The target was the excreted virulence factor EspC (Type VII ESX diderm) from Nocardia.

Target sequence: MSGSNALSVDIEGLRGAAATLRDGSATLRRQSRRVDDHAFGGSGEQAGRNYARQGSAVHSGFEHVADCLRNWGMALAATADVFDSAASEYQRLDRERAARISGG

Starting minibinder sequence: MLSSFLSYISSVFLEKLNKEIKELLEPIKEFIDDIKKDGESNPEATIDDLKELLEILLEIYKDSKTDPDGPGSPLAKLIEFLKRR

The predicted pose of the binder on its target:
Amino acid sequence: MSGSNALSVDIEGLRGAAATLRDGSATLRRQSRRVDDHAFGGSGEQAGRNYARQGSAVHSGFEHVADCLRNWGMALAATADVFDSAASEYQRLDRERAARISGG
Amino acid sequence: MLSSFLSYISSVFLEKLNKEIKELLEPIKEFIDDIKKDGESNPEATIDDLKELLEILLEIYKDSKTDPDGPGSPLAKLIEFLKRR
Repeated sequence: MSGSNALSVDIEGLRGAAATLRDGSATLRRQSRRVDDHAFGGSGEQAGRNYARQGSAVHSGFEHVADCLRNWGMALAATADVFDSAASEYQRLDRERAARISGG
Repeated sequence: MLSSFLSYISSVFLEKLNKEIKELLEPIKEFIDDIKKDGESNPEATIDDLKELLEILLEIYKDSKTDPDGPGSPLAKLIEFLKRR
């Protein structure tokens, strides 16, 4: 049986994983903004006059891609929040346990 | 446990992203075909915008396929991290 799993929580490991997930989230959100910033037609008018139906279909497709990237980034950020919260809770419990032992 | 969950999440979003990119290609092809039929009177700025967006899509698409020849992308690095944890 390994003591490194249940009773010796790697608080620094959890915070490191959260940081990596936040970096990944920032990357995905940046790519989503790149798609939104370059969305076909920008203003909509540039695509619209002779190609309104085609332009609208292309714009919608790029919107869906940007939404997917943004949702993925949000999921990673939410996971990072869970990791940070878990790390903080384990740290708090460790301080409480240590205070009881030393202080009495 | 954790690596399995993160790998599953990554897999779900990658599949959805690939689907959205593939579904986008047909409207783009139709638009380009219609511009070709109109000849050289096409709106130049609109075509330049579309080319820039296609380049962004191709970059994202390459990242999403986890190509051994292109492993250093931000998305590939994130996917690799998620698989290890």

All structures and binding effects described here were predicted by computer rather than measured.

## Round 1: Position 10

Modeling suggested that, upon replacement of serine 10 with asparagine, the binder gained affinity for the target. Ser10, in the binder's first helix, had only grazed target Trp72. The longer amide of Asn10 rested against that residue and hydrogen-bonded to it, which probably explained the gain. This variant became the parent, the design on which further replacements were made.

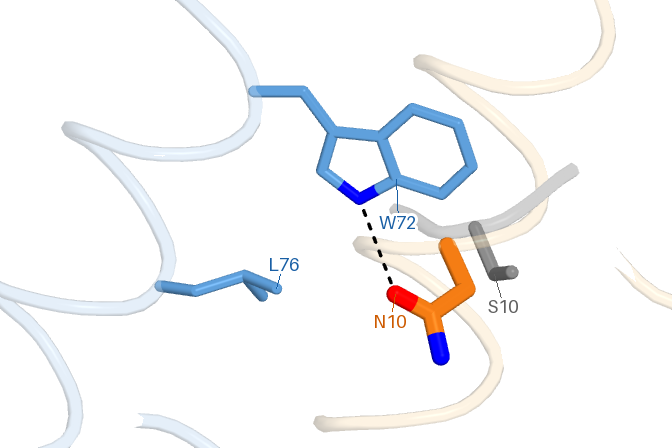
Serine 10 to asparagine near target Trp72 and Leu76, with the old side chain gray, the new one orange and target residues blue. Each close-up shows one of several predicted models, with close polar atoms joined by dashes; the text counts only contacts that most of the models share.

## Round 2: Positions 17 and 49

According to the prediction, leucine 17 to methionine with aspartate 49 to phenylalanine made the binder worse at holding the target. In helix 1, Met17 kept leucine's contacts with target Cys68 and Leu69 and added Val65. In helix 2, Phe49 leaned on target Phe40, which aspartate had only brushed. However, binder Ile28 and Leu57 lost target Phe62, so the local gains may have cost fit elsewhere. The parent was kept.

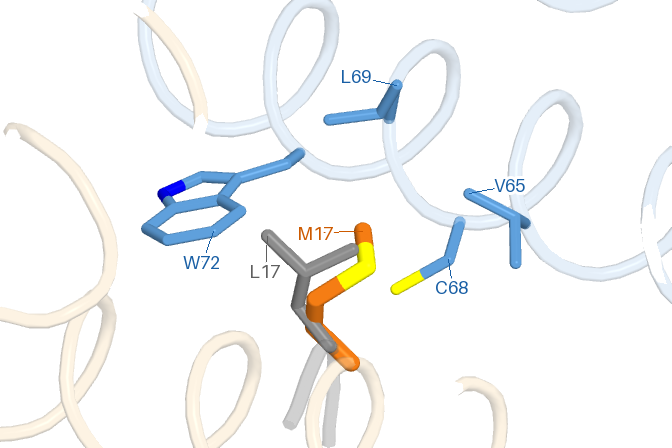
Leucine 17 to methionine, with target Val65, Cys68, Leu69 and Trp72.

## Round 3: Positions 13 and 59

For phenylalanine 13 to threonine with glutamate 59 to aspartate, the predicted verdict on binding was strongly unfavorable. Phe13 in helix 1 had covered target Asn71, Trp72 and Ala75, while Glu59 in helix 2 had formed a salt bridge with target Arg34. The variant could not be placed reliably on the target, so the effect of either shorter side chain remained uncertain. Both were discarded.

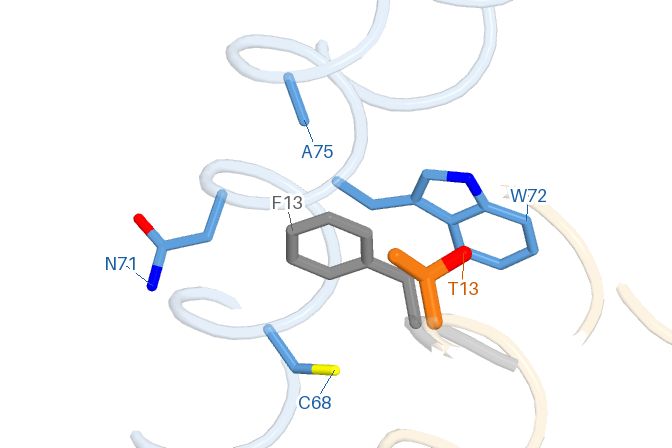
Phenylalanine 13 to threonine, with target Cys68, Asn71, Trp72 and Ala75.

## Round 4: Positions 56 and 74

The computed consequence of isoleucine 56 to leucine with proline 74 to lysine was strengthened binding. Leu56 in helix 2 kept the contact with target Arg34 and added His38. In helix 3, where proline had made no lasting contact, Lys74 reached target Asp23, an acidic neighbor suited to its positive charge. Binder Pro71 and Leu75 also engaged the target, although Asn10 lost Trp72. Both replacements were carried forward.

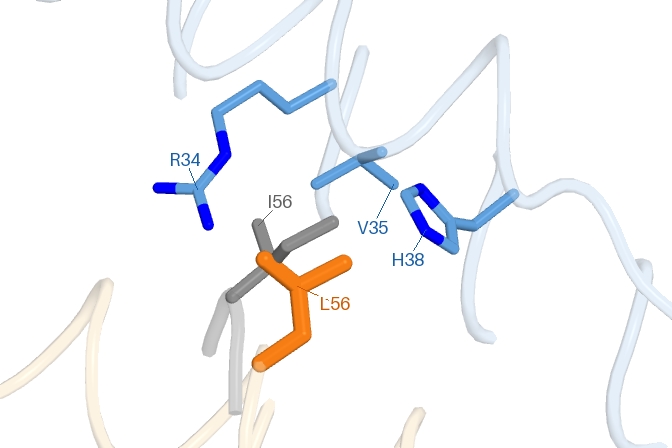
Isoleucine 56 to leucine, with target Arg34, Val35 and His38.

## Round 5: Positions 13 and 49

In terms of predicted binding, phenylalanine 13 to glutamine with aspartate 49 to asparagine was a step backward from the parent. Gln13 retained target Trp72 but lost Asn71 and Ala75, whereas Asn49 lay against target Phe40 just as aspartate had. The missing aromatic surface seemed the likelier cause, and the pair was dropped.

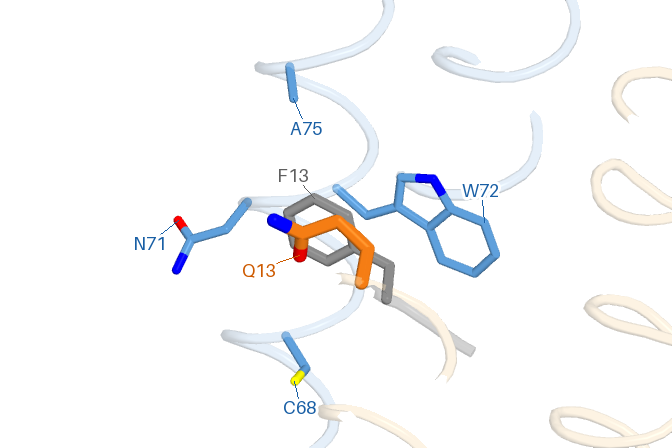
Phenylalanine 13 to glutamine, with target Cys68, Asn71, Trp72 and Ala75.

## Round 6: Positions 64 and 78

Modeling suggested that, with serine 64 to alanine and leucine 78 to alanine, the binder gained affinity. Ala64 in helix 2 met target Trp72, as serine had. Ala78 in helix 3 kept target Ala17 and Leu21 and added Thr20, perhaps because a small side chain let the helices approach more closely. Binder Asn10 regained its hydrogen bond to Trp72, and binder Asp63 formed one to target Gln31. This became the parent.

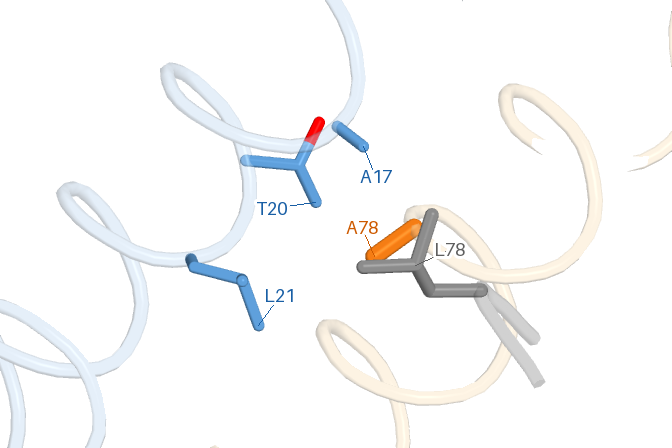
Leucine 78 to alanine, with target Ala17, Thr20 and Leu21.

## Round 7: Positions 71 and 78

According to the prediction, proline 71 to valine with alanine 78 to leucine weakened the binder's hold. In helix 3, Pro71 had rested on target Leu28 and Trp72, and Ala78 on target Ala17, Thr20 and Leu21. Neither new residue held a contact, the binder shifted, and its Glu59 lost the salt bridge to target Arg34. Leucine had fitted at 78 before, so its bulk alone was an incomplete explanation. The parent stood.

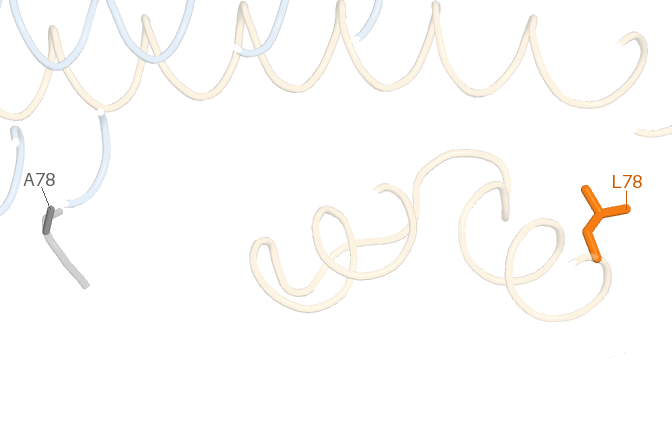
Alanine 78 to leucine, with the old binder laid onto the new pose and no target residue near enough to draw.

## Round 8: Positions 30 and 31

For glutamate 30 to glutamine with phenylalanine 31 to threonine, the computed verdict was strongly unfavorable. Position 30 in helix 1 had no persistent contact before or after. Phe31 had spanned target Phe40, Ala47, Tyr51 and Gln54, but Thr31 reached only Gln54, presumably being too small and polar for this aromatic patch. Neither replacement was kept.

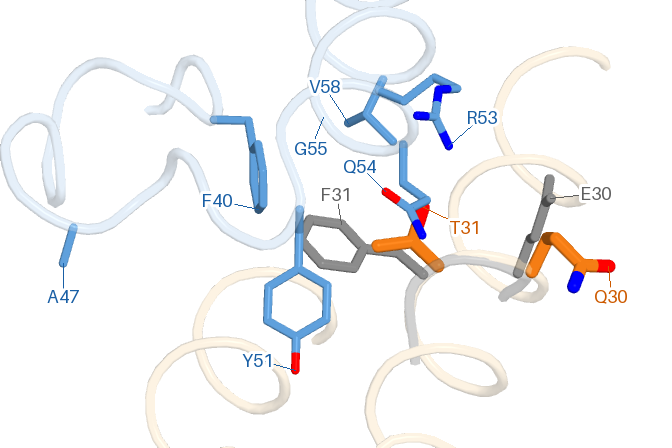
Phenylalanine 31 to threonine and glutamate 30 to glutamine, with target Phe40, Ala47, Tyr51, Arg53, Gln54, Gly55 and Val58.

## Round 9: Positions 13 and 82

The predicted consequence of phenylalanine 13 to methionine with leucine 82 to phenylalanine was greatly weakened binding. Phe82 in helix 3 kept target Ala17 and Phe83 and added Leu14. Met13, however, lost target Ala75, and binder Asn10 left target Trp72. A flexible hydrophobic chain may have been a poor substitute for the flat ring at 13. The pair was rejected.

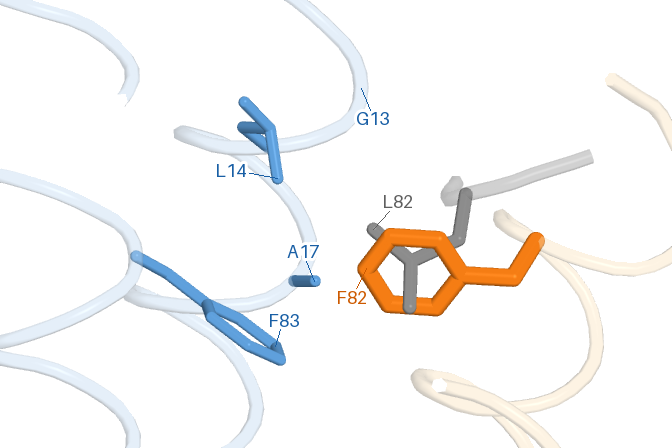
Leucine 82 to phenylalanine, with target Gly13, Leu14, Ala17 and Phe83.

## Round 10: Positions 13 and 60

In terms of modeled binding, phenylalanine 13 to leucine with isoleucine 60 to leucine fell far behind the parent. Leu60 in helix 2 kept target Leu69 and added Gln31. Leu13 touched only target Trp72, from which binder Asn10 again withdrew. Hydrophobicity alone appeared insufficient at 13, and the parent remained.

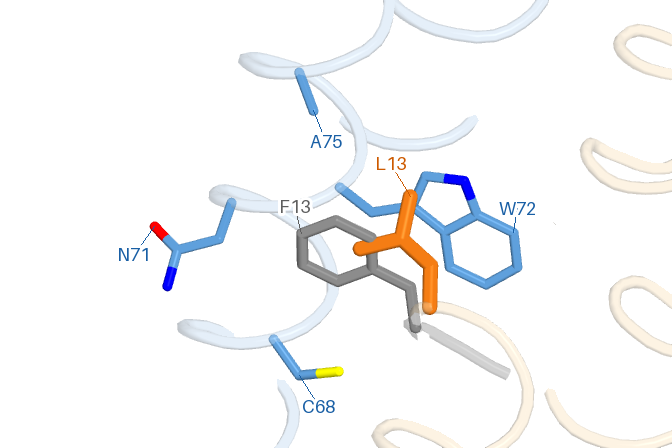
Phenylalanine 13 to leucine, with target Cys68, Asn71, Trp72 and Ala75.

## Round 11: Positions 10 and 52

Modeling suggested that, with asparagine 10 to valine and glutamate 52 to glutamine, the binder lost much affinity. Valine's side chain could not form asparagine's hydrogen bond and left target Trp72 altogether. Position 52 in helix 2 made no stable contact in either form. Binder Asp69 also lost a backbone hydrogen bond with target Thr27, so the damage may have extended beyond position 10. Both replacements were discarded.

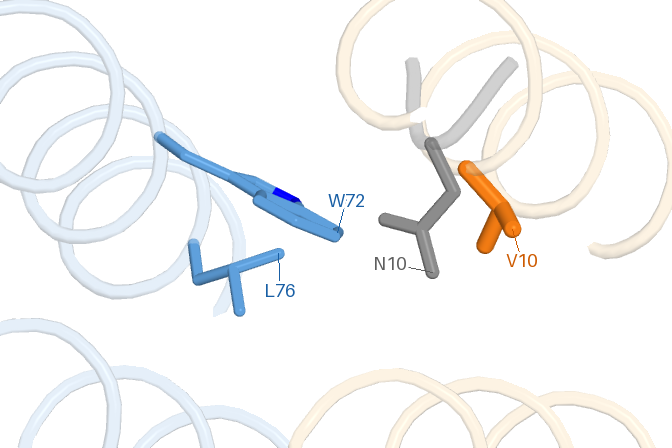
Asparagine 10 to valine, with target Trp72 and Leu76.

## Round 12: Positions 1 and 31

According to the prediction, methionine 1 to phenylalanine with phenylalanine 31 to asparagine made the binder far worse at holding the target. No trustworthy bound arrangement emerged. Because the terminal Met1 had made no lasting contact, removal of the Phe31 ring from target Phe40 and Tyr51 was the more plausible cause. The parent was retained.

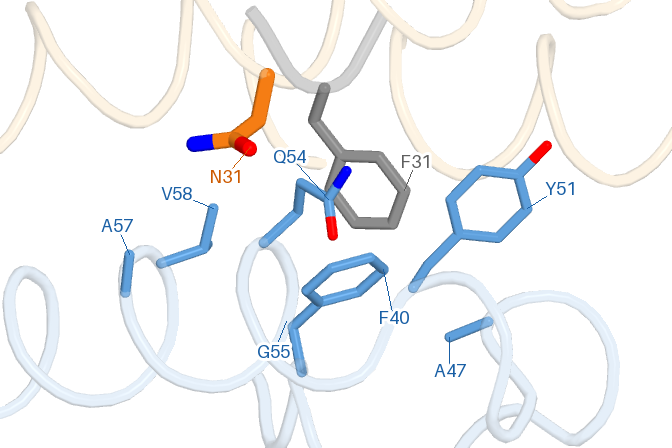
Phenylalanine 31 to asparagine, laid onto the earlier design's pose, with target Phe40, Ala47, Tyr51, Gln54, Gly55, Ala57 and Val58.

## Round 13: Positions 52 and 81

For glutamate 52 to lysine with phenylalanine 81 to leucine, the predicted verdict was about neutral. Position 52 stayed clear of the target despite the charge reversal. Leu81 in helix 3 kept target Gly16 but lost Ala17, while binder Leu82 gained target Leu14, perhaps in compensation. The parent was left unchanged.

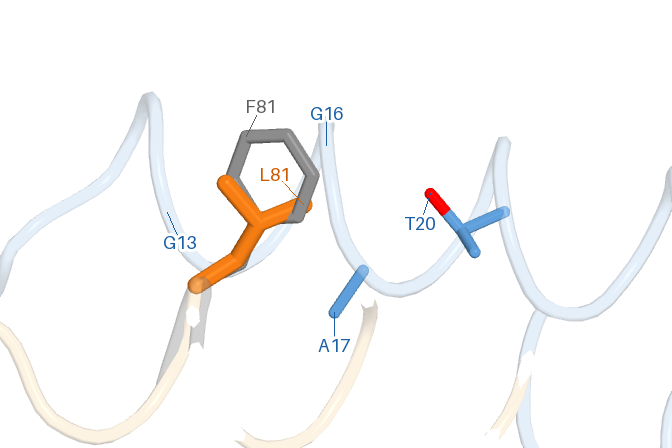
Phenylalanine 81 to leucine, with target Gly13, Gly16, Ala17 and Thr20.

## Round 14: Position 6

The computed consequence of leucine 6 to glutamate was greatly weakened binding. Leu6, early in helix 1, had nestled against target Leu21 and Phe83. Glu6 engaged neither, probably because a carboxylate is costly to bury among nonpolar groups. The hydrogen bonds from binder Asn10 and Asp63 also disappeared. Leucine was kept.

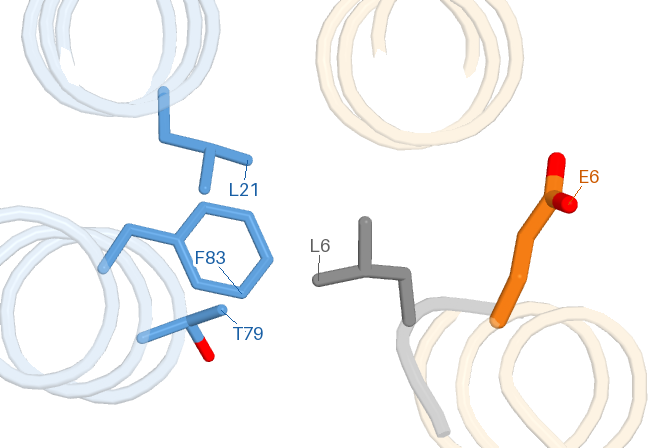
Leucine 6 to glutamate, with target Leu21, Thr79 and Phe83.

## Round 15: Positions 13 and 46

In terms of predicted binding, phenylalanine 13 to glycine with threonine 46 to asparagine was a large step backward. Loop residue 46, previously without a firm contact, now hydrogen-bonded to the backbone of target Gln46 and touched Ala47. Gly13, however, only skimmed target Cys68 and Trp72. Losing the ring, together with glycine's tendency to destabilize helices, probably outweighed the new bond. The variant was set aside.

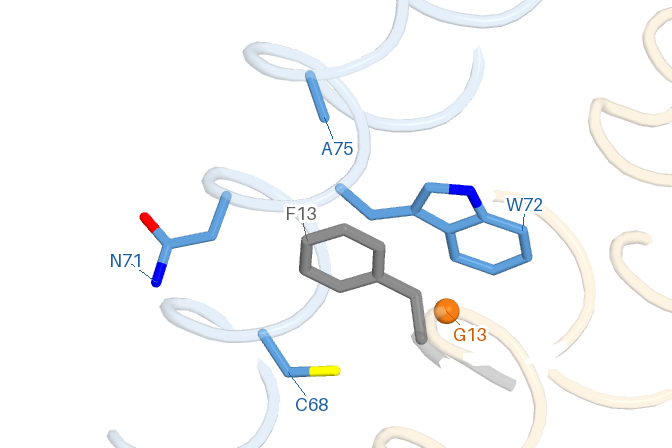
Phenylalanine 13 to glycine, with target Cys68, Asn71, Trp72 and Ala75.

## Round 16: Positions 20 and 84

Modeling suggested that, with glutamate 20 to tyrosine and arginine 84 to lysine, the binder lost affinity. Tyr20 in helix 1 kept target His64 and reached Cys68, but binder Lys16 and Leu17 lost Cys68, possibly crowded out. Near the binder's C terminus, Lys84 preserved arginine's charge but not its salt bridge to target Asp10. Neither replacement was adopted.

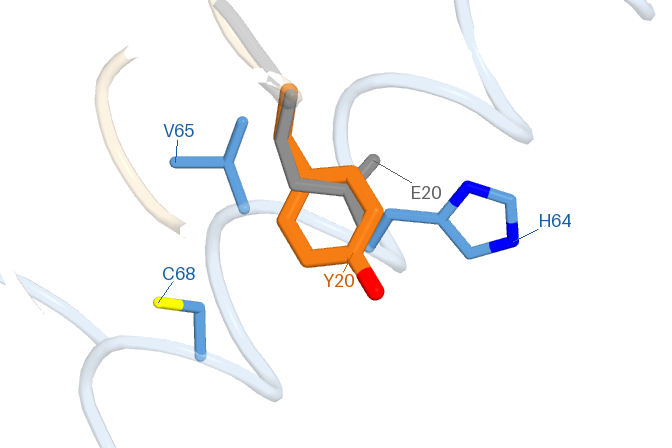
Glutamate 20 to tyrosine, with target His64, Val65 and Cys68.

## Round 17: Positions 74 and 78

According to the prediction, lysine 74 to histidine with alanine 78 to isoleucine loosened the binder's hold. Shorter and largely uncharged, His74 kept target Thr20 but lost Asp23 and Gly24. Ile78 touched the same residues as alanine, yet binder Phe81 lost target Gly16, so added bulk may have displaced helix 3. The parent was kept.

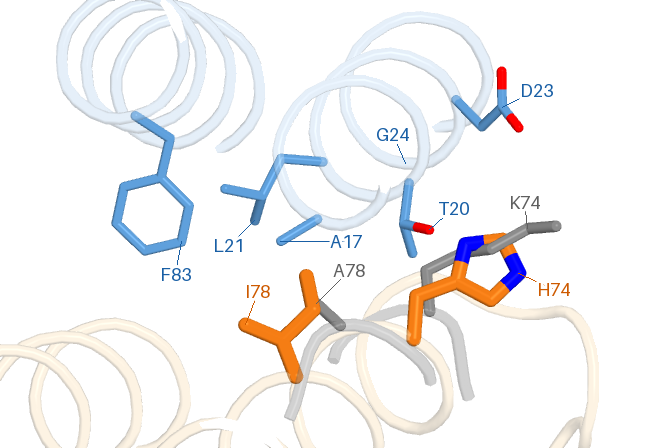
Alanine 78 to isoleucine and lysine 74 to histidine, with target Ala17, Thr20, Leu21, Asp23, Gly24 and Phe83.

## Round 18: Positions 24 and 53

For leucine 24 to alanine with leucine 53 to lysine, the computed verdict was favorable. Ala24 in helix 1 kept target Gly61 but gave up Val58 and Phe62. Lys53 in helix 2 kept target Phe40 and Phe62, added Val58, and hydrogen-bonded to the backbone of His38, which leucine had merely touched. Lysine's long hydrocarbon stem and polar tip seemed to suit this mixed site, perhaps using room freed by Ala24. Binder Glu20 and Ile21 gained target Val65, although Asn10 lost Trp72. Both replacements were kept.

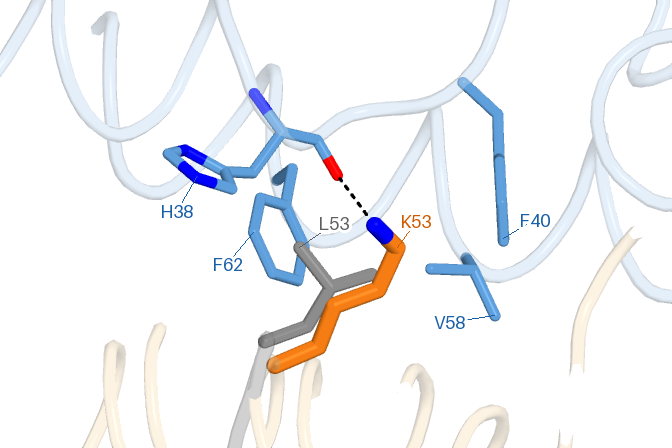
Leucine 53 to lysine, with target His38, Phe40, Val58 and Phe62.

## The resulting design

The round 18 variant was the best overall, with a confidently modeled interface and far better predicted binding than the starting design. It carried Asn10, Ala24, Lys53, Leu56, Ala64, Lys74 and Ala78.

Final sequence: MLSSFLSYINSVFLEKLNKEIKEALEPIKEFIDDIKKDGESNPEATIDDLKEKLELLLEIYKDAKTDPDGPGSKLAKAIEFLKRR

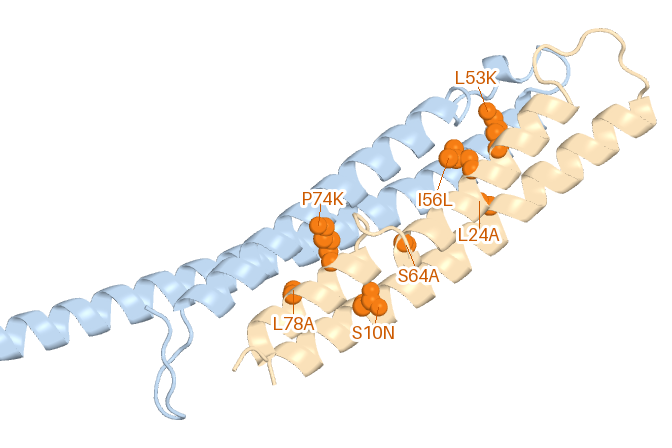
The final complex, with the target pale blue, the binder pale orange and side chains differing from the start as orange spheres.

## What the target wanted

The predictions favored large nonpolar anchors along binder helix 1: Leu6 against target Leu21 and Phe83, Phe13 against target Asn71, Trp72 and Ala75, and Phe31 against target Phe40 and Tyr51. Every variant lacking one of these fared worse, although only Leu6 was tested alone.

Small side chains were favored at binder positions 24 and 78, facing target Gly61 and Ala17 respectively, as were Leu56 beside target Arg34 and His38, and Pro71 and Ala64 beside target Trp72. Long charged residues suited the polar sites: binder Lys53 paired with the backbone of target His38, Glu59 with target Arg34, Lys74 with target Asp23, and Arg84 with target Asp10. These preferences all rested on paired replacements. Asn10 helped on its own, although its hydrogen bond did not persist in the final model.

The predictions argued against placing a charge at position 6, removing the rings at 13 or 31, and adding bulk that gained a local contact while disturbing its neighbors.